Engineer: The target is a GRAM domain-containing protein from Paenibacillaceae: MELSPSEYVVKERIPANLFRSVEAVGGRLTITNERLLFTPHMINIQTESVEINMADIVGVEKRNTMGLVPNGIKITNRYGSEFKFVVYKRAQLIELINQYRVYGMSPDSNRIY

The starting binder is a nanobody of 120 residues: QVQLVESGGGMVQPGGSLRLSCAASGFYFFFLEQSWVRRAPGKGPYWVSTIHTIHDRPDYADSVKGRFTISRDNAKNTLYLQMNSLKPEDTALYYCAKKVWNPLPSFQYWGQGTQVTVSS

Predicted complex (target, then binder):
Amino acid sequence: MELSPSEYVVKERIPANLFRSVEAVGGRLTITNERLLFTPHMINIQTESVEINMADIVGVEKRNTMGLVPNGIKITNRYGSEFKFVVYKRAQLIELINQYRVYGMSPDSNRIY
Amino acid sequence: QVQLVESGGGMVQPGGSLRLSCAASGFYFFFLEQSWVRRAPGKGPYWVSTIHTIHDRPDYADSVKGRFTISRDNAKNTLYLQMNSLKPEDTALYYCAKKVWNPLPSFQYWGQGTQVTVSS
Repeated sequence: MELSPSEYVVKERIPANLFRSVEAVGGRLTITNERLLFTPHMINIQTESVEINMADIVGVEKRNTMGLVPNGIKITNRYGSEFKFVVYKRAQLIELINQYRVYGMSPDSNRIY
Repeated sequence: QVQLVESGGGMVQPGGSLRLSCAASGFYFFFLEQSWVRRAPGKGPYWVSTIHTIHDRPDYADSVKGRFTISRDNAKNTLYLQMNSLKPEDTALYYCAKKVWNPLPSFQYWGQGTQVTVSS
């Protein structure tokens, strides 16, 4: 994982499953101040790493598996993509994402994403 | 464009309560997220709570969970933050932030903020 000069790791090696179409892919999630990086346990053409920039996130929502199990989140980016993760301690993860995506924002300007 | 105006701030003793309001006016398509963000003197923005336009459970920063309640009244285009059991560390300028989705690019709109001061 290559970090930019201003980038630092906030939390790493988070066990996660990412839903891709009809199946879940197991892997590890890393949060930096600038992005989320999902690294599948097995990388191939169907299970590539996924990067979500904090600046591109327009929504982070709780998502219950089958409407009942409170273990999922949905991240929506400004391009309309949805990323559905199953994680432990999802409330803590939601807080980290929300704190870092507001980091550096200024109330004195409206921003175009 | 959208204008957001916060109100309901003030001075209160520790343990007290305040209710913040954020009224929206102007032309907008719809809001995707509606949030409260606060800024204490000399600090950067701190996310407090978010509620979503459709439905879902609201989300809160751990430091305010159980004490603050975010809600909205869509008929009045108003977002609320009920703050109970206030502590000195809650002292900050509280901003309403609303994100419009559609069309791309989207906009994040902010109000001017309302001051909350918790001291004896």

Where do they meet?

Analyst: The site spans the target's strand from V58 to K62, its helix from I94 to Y103, and its tail from M105 to Y113. The binder's CDR1 and CDR2 engage the strand, its framework lies against the helix, and CDR3 follows the tail. Numbering is sequential along each chain, without an antibody scheme. Every structure and binding outcome here is computed, and none is measured.

Engineer: What does F30K do to the binder's affinity for the target?

Analyst: It raises the predicted affinity, so this mutant becomes the incumbent, the design that further edits build on. Neither phenylalanine nor lysine at this CDR1 position keeps steady contact with the target, and elsewhere binder Y109 loses touch with target N110. The contacts don't explain the gain.

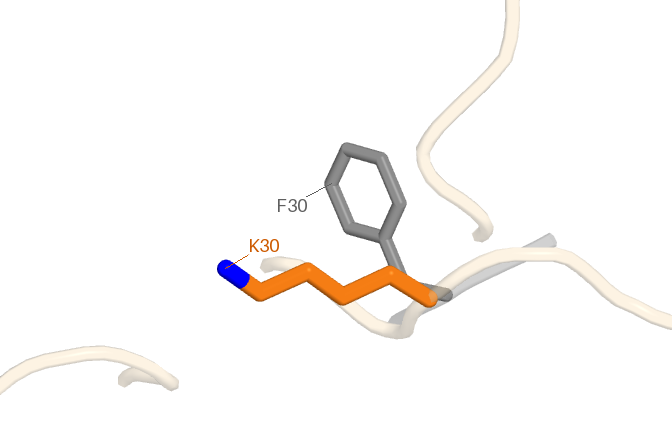
F30K, with no target residue near enough to draw; close-ups show the old side chain in gray, the new in orange and target residues in blue. Only one of the repeated predictions is pictured each time, with dashes for its possible hydrogen bonds; the text follows the consensus of the predictions, so the two can differ.

Engineer: Is H52N an improvement or a regression over the incumbent?

Analyst: A large predicted regression. In CDR2, H52 hydrogen-bonds to the backbone of target V60 and rests against E61. With asparagine, the binder cannot be placed reliably. Asparagine can also form hydrogen bonds, but it may lack the reach and ring surface to do both jobs.

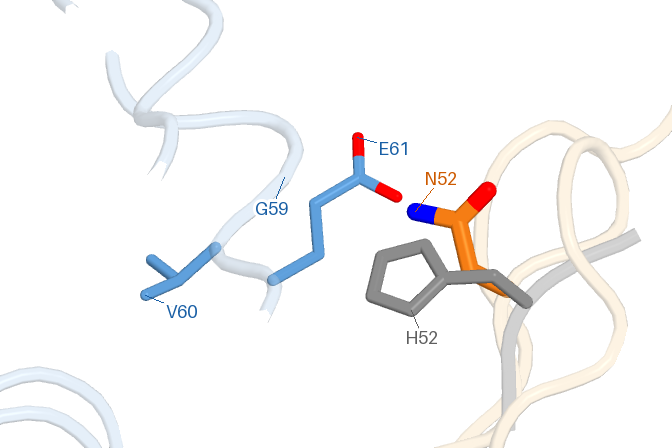
H52N beside target G59, V60 and E61.

Engineer: Does W47Y leave binding intact?

Analyst: No, it is predicted to impair binding severely. Framework W47 lies across E95, N98, Q99 and V102 of the target helix, and its backbone hydrogen-bonds to Q99. The mutant has no dependable bound arrangement. Tyrosine is still aromatic, but its single ring probably covers too little of the helix.

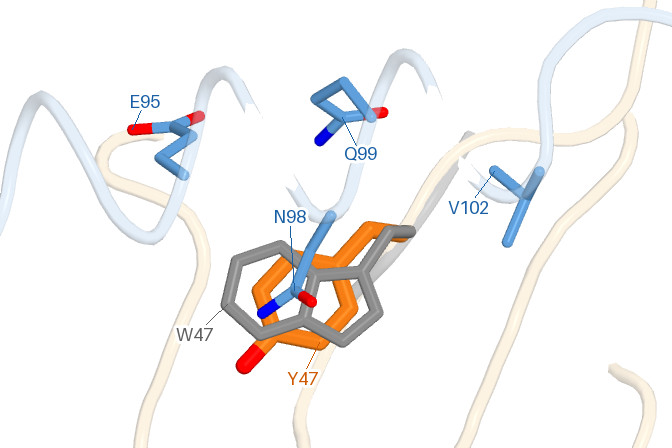
W47Y laid onto the incumbent's pose, with target E95, N98, Q99 and V102.

Engineer: Is P45T with L104V an upgrade?

Analyst: No, a steep downgrade in predicted binding. Framework P45 nestles against target V102 and Y103, while L104 in CDR3 meets target Y79. Both replacements branch close to the backbone, which could spoil those fits, but the mutant's placement is uncertain and neither edit can be blamed alone.

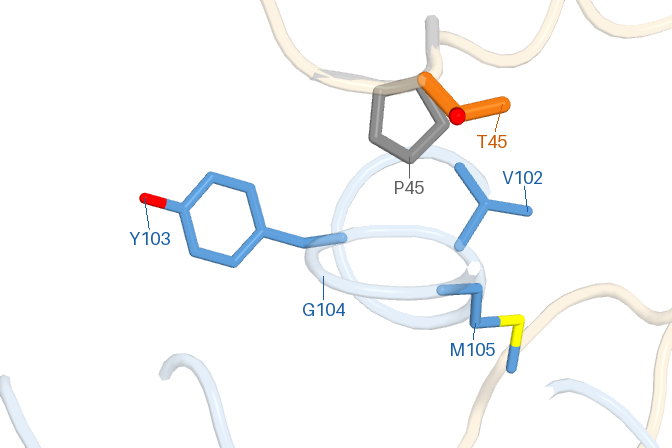
P45T overlaid on the incumbent's pose, near target V102, Y103 and M105.

Engineer: How does Y46N with L104A fare against the incumbent?

Analyst: It is predicted to fare far worse. Framework Y46 leans on target Q99, and binder L104 on target Y79. Both edits shrink a side chain, so lost contact surface is a plausible cause, though no trustworthy complex emerges to show it.

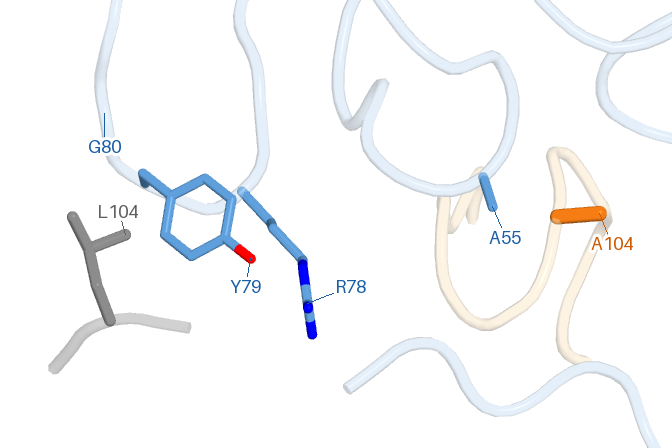
L104A superimposed on the incumbent's pose, near target A55, R78 and Y79.

Engineer: Tell me plainly whether W47F with L104M helps or harms.

Analyst: It harms predicted binding greatly. The binder's W47 covers the target helix and its L104 touches target Y79, and the mutant finds no convincing pose. Both replacements are hydrophobic, which suggests that shape matters as well at one or both positions.

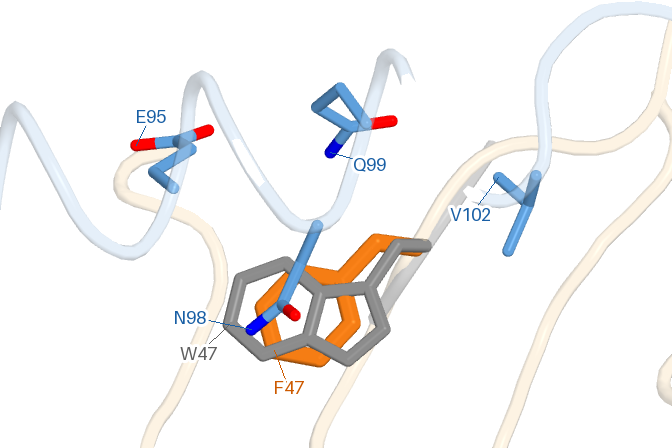
W47F laid onto the incumbent's pose, facing target E95, N98, Q99 and V102.

Engineer: What do R57L and K99L together do to affinity?

Analyst: They lower the computed affinity sharply. R57 in CDR2 only grazes target K62. K99 in CDR3 lies against target V58, close to the like charge of target R101. Removing positive charges near positive target residues might seem attractive, yet the mutant has no reliable placement. The contacts don't settle which edit is responsible.

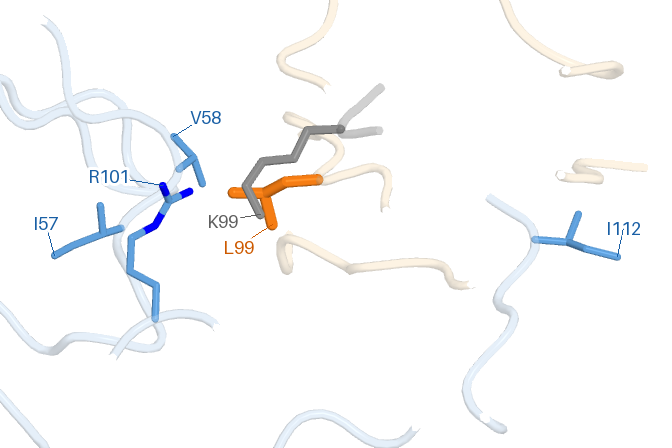
K99L among target I57, V58, R101 and I112.

Engineer: Is W47V with K99M an improvement or a regression?

Analyst: A major regression in the predictions, with no credible bound structure. Methionine keeps a long side chain where binder K99 meets target V58, but drops the charge. Valine removes the broad ring facing the target helix. That loss could suffice, given W47Y, so the effect of K99M remains unknown.

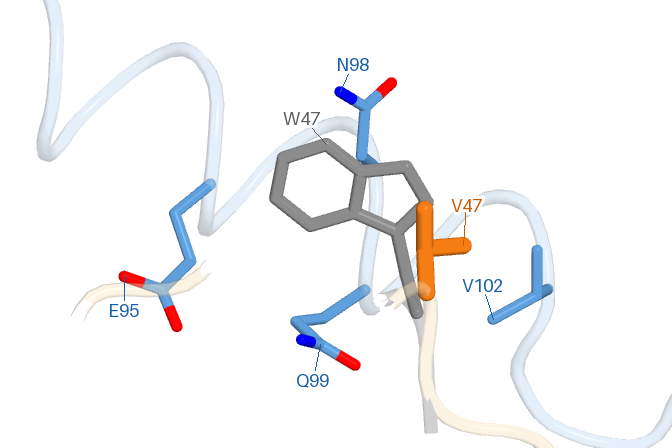
W47V set on the incumbent's pose, against target E95, N98, Q99 and V102.

Engineer: Do L104S and P105G leave binding intact?

Analyst: No, modelled binding suffers badly. These CDR3 neighbours contact target Y79 and Y113 respectively, and after the edits the binder's position is unresolved. Serine and glycine offer less nonpolar surface, and glycine frees a backbone that proline restrains, so the loop may lose both contact and shape.

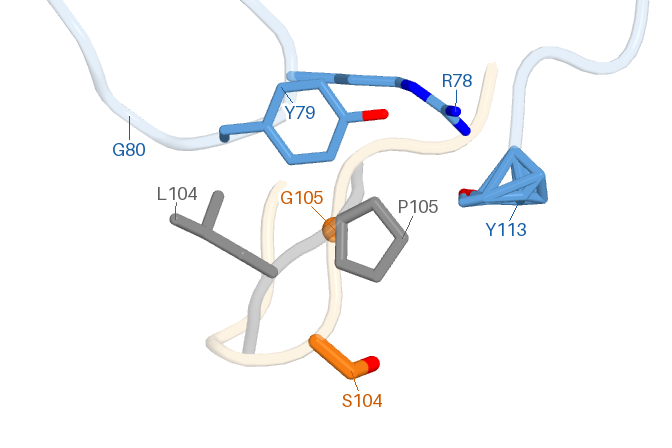
L104S and P105G overlaid on the incumbent's pose, with target R78, Y79 and Y113.

Engineer: Is P45E with P105L an upgrade?

Analyst: No, a large predicted downgrade, without a dependable pose. Binder P45 sits against target V102 and Y103, and binder P105 against target Y113. Burying glutamate in the first, largely nonpolar patch would probably be costly, though this pair doesn't separate the edits.

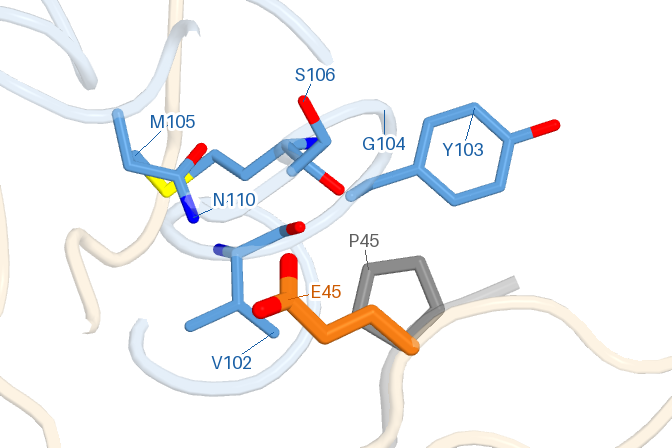
P45E placed on the incumbent's pose, near target V102, Y103, M105 and N110.

Engineer: How does W47R fare?

Analyst: Far worse, by prediction. The tryptophan's contacts along the target helix give way to no clear binding arrangement. Arginine could in principle pair with target E95, but a flexible, charged chain seems a poor substitute for a broad, rigid ring.

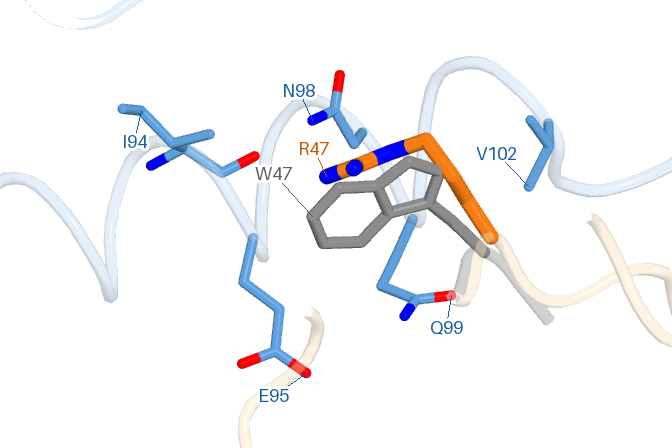
W47R laid onto the incumbent's pose, beside target I94, E95, N98, Q99 and V102.

Engineer: Does Y46E with L104K help or harm?

Analyst: It is expected to harm binding heavily. Binder Y46 and L104 present uncharged surfaces to target Q99 and Y79, and the mutant cannot be positioned with confidence. Charged groups are costly to withdraw from water, which may contribute at either position.

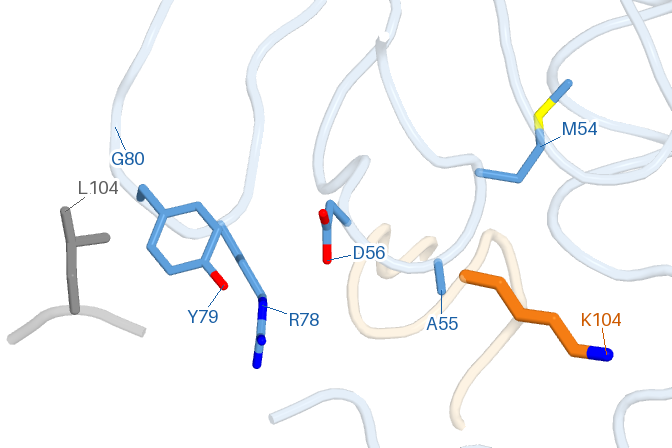
L104K superimposed on the incumbent's pose, near target D56, R78 and Y79.

Engineer: What do P45A and W47S do to affinity?

Analyst: They cut predicted affinity steeply, and the F30K mutant remains the incumbent. Together, binder P45 and W47 cover the target helix from E95 to Y103. The smaller residues presumably strip away much of that cover, and no well-defined complex results.

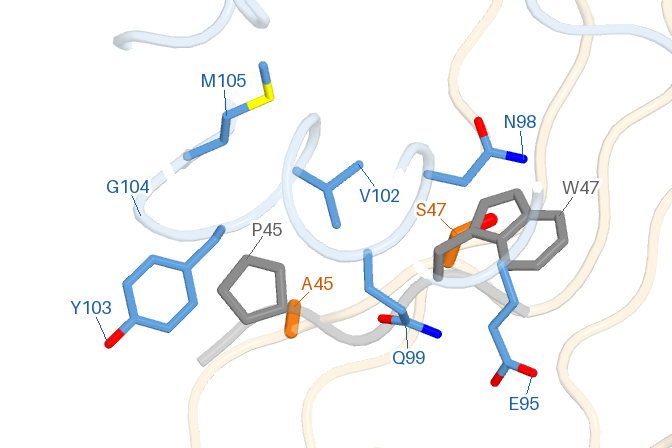
P45A and W47S set on the incumbent's pose, with target E95, Q99, V102 and Y103.

Engineer: Is P105E with Q108F an improvement or a regression?

Analyst: A large predicted improvement, and both CDR3 edits join F30K in the incumbent. Binder Q108 only brushes target N110 and R111, whereas F108 settles against target R101, V102 and I112, with a backbone-to-backbone hydrogen bond to I112. Binder P105 rests on target Y113, whereas E105 merely skims Y113 and R78.

Elsewhere, binder L32 gains contact with target T76, and binder V37 with target V102. Binder K99 hydrogen-bonds to the backbone of target A55 and is no longer close to the charge of R101. A ring filling a mostly nonpolar patch is a plausible explanation, but this mutant alone cannot divide the credit.

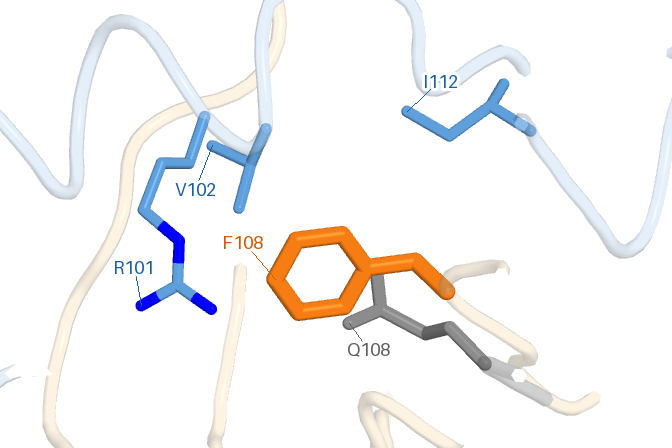
Q108F with target R101, V102 and I112, the earlier binder laid onto the new pose.

Engineer: Does P45L leave binding intact?

Analyst: No, predicted binding is badly impaired. In this incumbent, binder P45 fits against target V102, Y103 and M105, and leucine leaves the pose in doubt. Since leucine is also nonpolar, proline's compact shape or its backbone restraint probably matters.

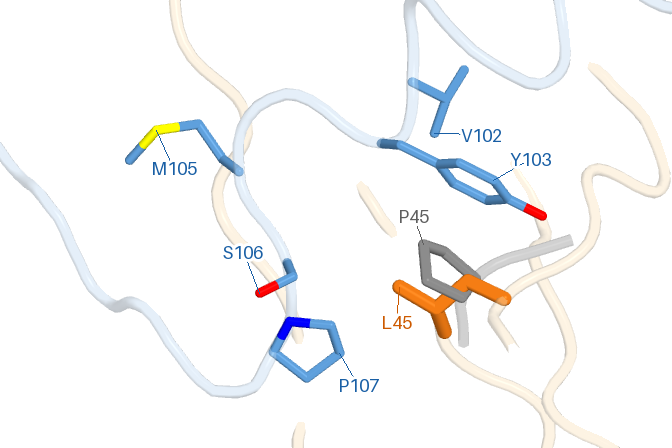
P45L beside target V102, Y103, M105 and P107.

Engineer: Is F108V an upgrade?

Analyst: No, a big downgrade in computed binding. Valine touches target M105 but gives up the phenylalanine's contacts with R101, V102 and I112, including the backbone hydrogen bond. Binder K99 switches its hydrogen bond from target A55 to I57 and again approaches target R101. Binder L32 loses target T76 and binder P103 loses a backbone hydrogen bond to target R78, although binder W47 regains target V102. This edit isolates position 108, and suggests that valine is too short to hold the arrangement the ring supports.

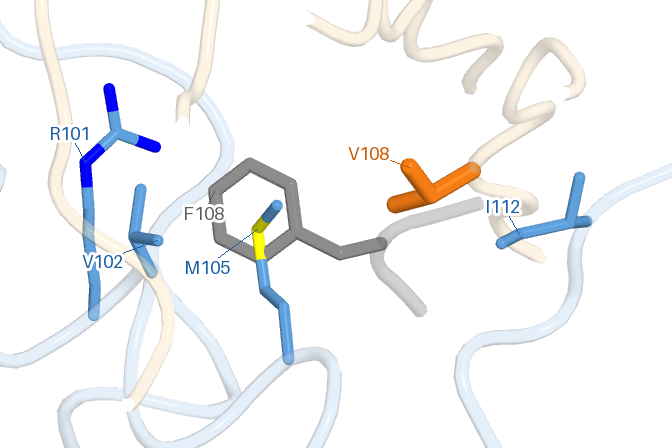
F108V among target R101, V102, M105 and I112.

Engineer: How does F31H with S106A fare against the incumbent?

Analyst: It fares better in the predictions, and both edits are carried forward. Position 31 in CDR1 has no lasting target contact with either residue. In CDR3, A106 keeps the serine's contact with target R78 but lacks its hydrogen bond to the backbone of A55. Binder L32 also loses touch with target V58. These losses don't account for the gain, and either edit could be behind it.

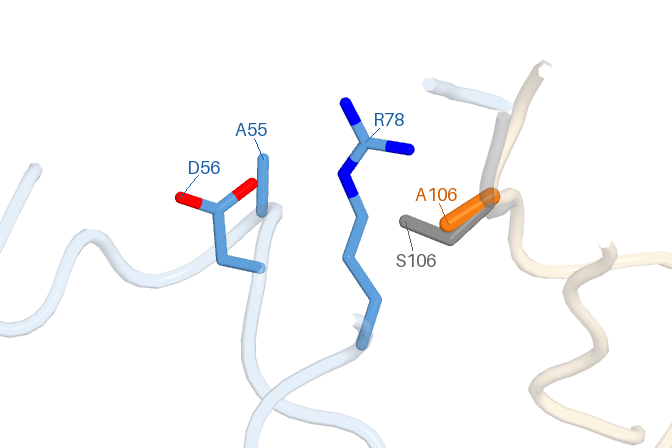
S106A beside target A55, D56 and R78.

Engineer: Tell me plainly whether W47S with L104W helps or harms.

Analyst: It harms predicted binding severely, leaving no reliable pose. Binder W47 now lies against target E95, N98 and Q99, with its backbone hydrogen bond to Q99, while binder L104 only grazes target R78. A tryptophan added in the loop seems unable to make up for the one taken from the framework, though the two effects aren't separated.

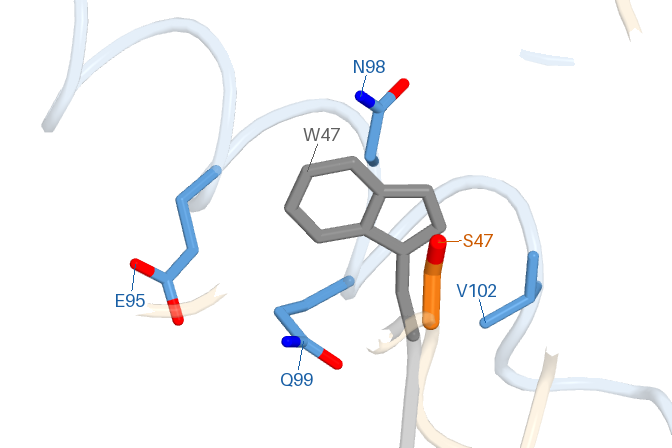
W47S laid onto the incumbent's pose, with target E95, N98, Q99 and V102.

Engineer: What does A106Q do to affinity?

Analyst: It lowers predicted affinity greatly, so alanine stays. Glutamine keeps the contact with target R78 and restores a hydrogen bond to the backbone of A55. Binder F108 gains target M105, and binder W110 gains target P107. However, binder L32 parts from target T76, and binder V37 from target V102 and M105. Serine and alanine are both accommodated here, so the longer side chain may shift the binder at a cost the hydrogen bond cannot repay.

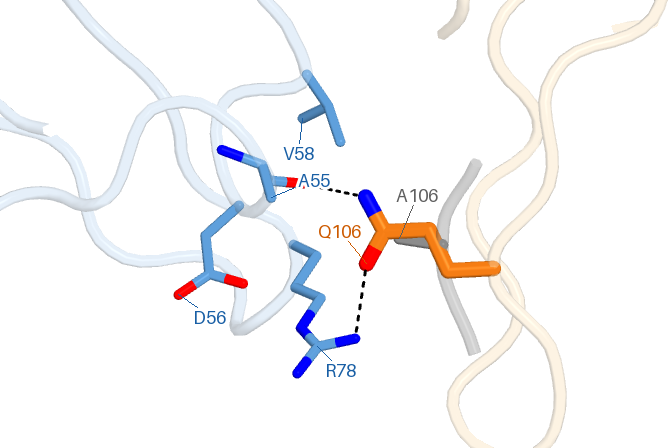
A106Q beside target A55, D56, V58 and R78.

Engineer: Which design leads overall?

Analyst: The one carrying F30K, F31H, P105E, S106A and Q108F. It is predicted to bind far better than the start, and its interface is modelled with confidence. Its sequence is: QVQLVESGGGMVQPGGSLRLSCAASGFYFKHLEQSWVRRAPGKGPYWVSTIHTIHDRPDYADSVKGRFTISRDNAKNTLYLQMNSLKPEDTALYYCAKKVWNPLEAFFYWGQGTQVTVSS

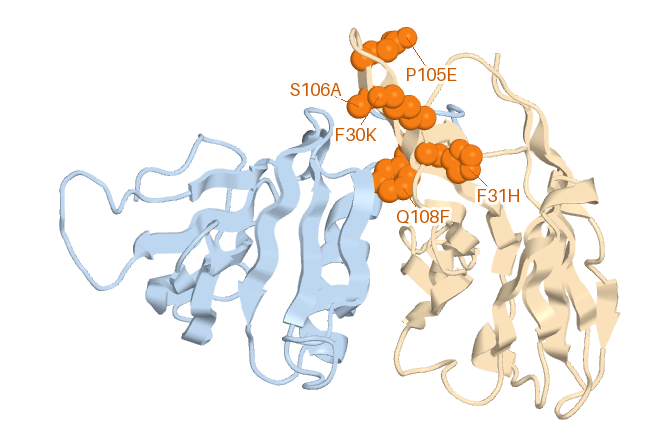
The whole final complex, with the target in pale blue, the binder in pale orange and the side chains that differ from the start as orange spheres.

Engineer: So what does this target want from a binder?

Analyst: Along the target helix, the predictions favor closely fitted rings. The binder's W47 covers target E95, N98 and Q99, its compact P45 meets target V102, Y103 and M105, and its F108 bridges target R101 and V102 to I112 in the tail. At the target strand they favor binder H52, which combines a hydrogen bond to the backbone of target V60 with contact on E61. Single edits support all four choices. At binder position 106, beside target R78, a small side chain is preferred.

The final model also has salt bridges from binder E33 to target R101 and from binder D59 to target K62, with binder W110 spread along the tail, though no edit tests these. Keeping binder Y46, K99 and L104 is prudent, but they change only in pairs of edits, so their separate roles are uncertain.

The predictions argue against shrinking or charging position 47, replacing the proline at 45, trading the rings at 52 and 108 for shorter side chains, and putting a long side chain at 106. An extra hydrogen bond or a similar chemical class does not appear to make up for a poorer fit.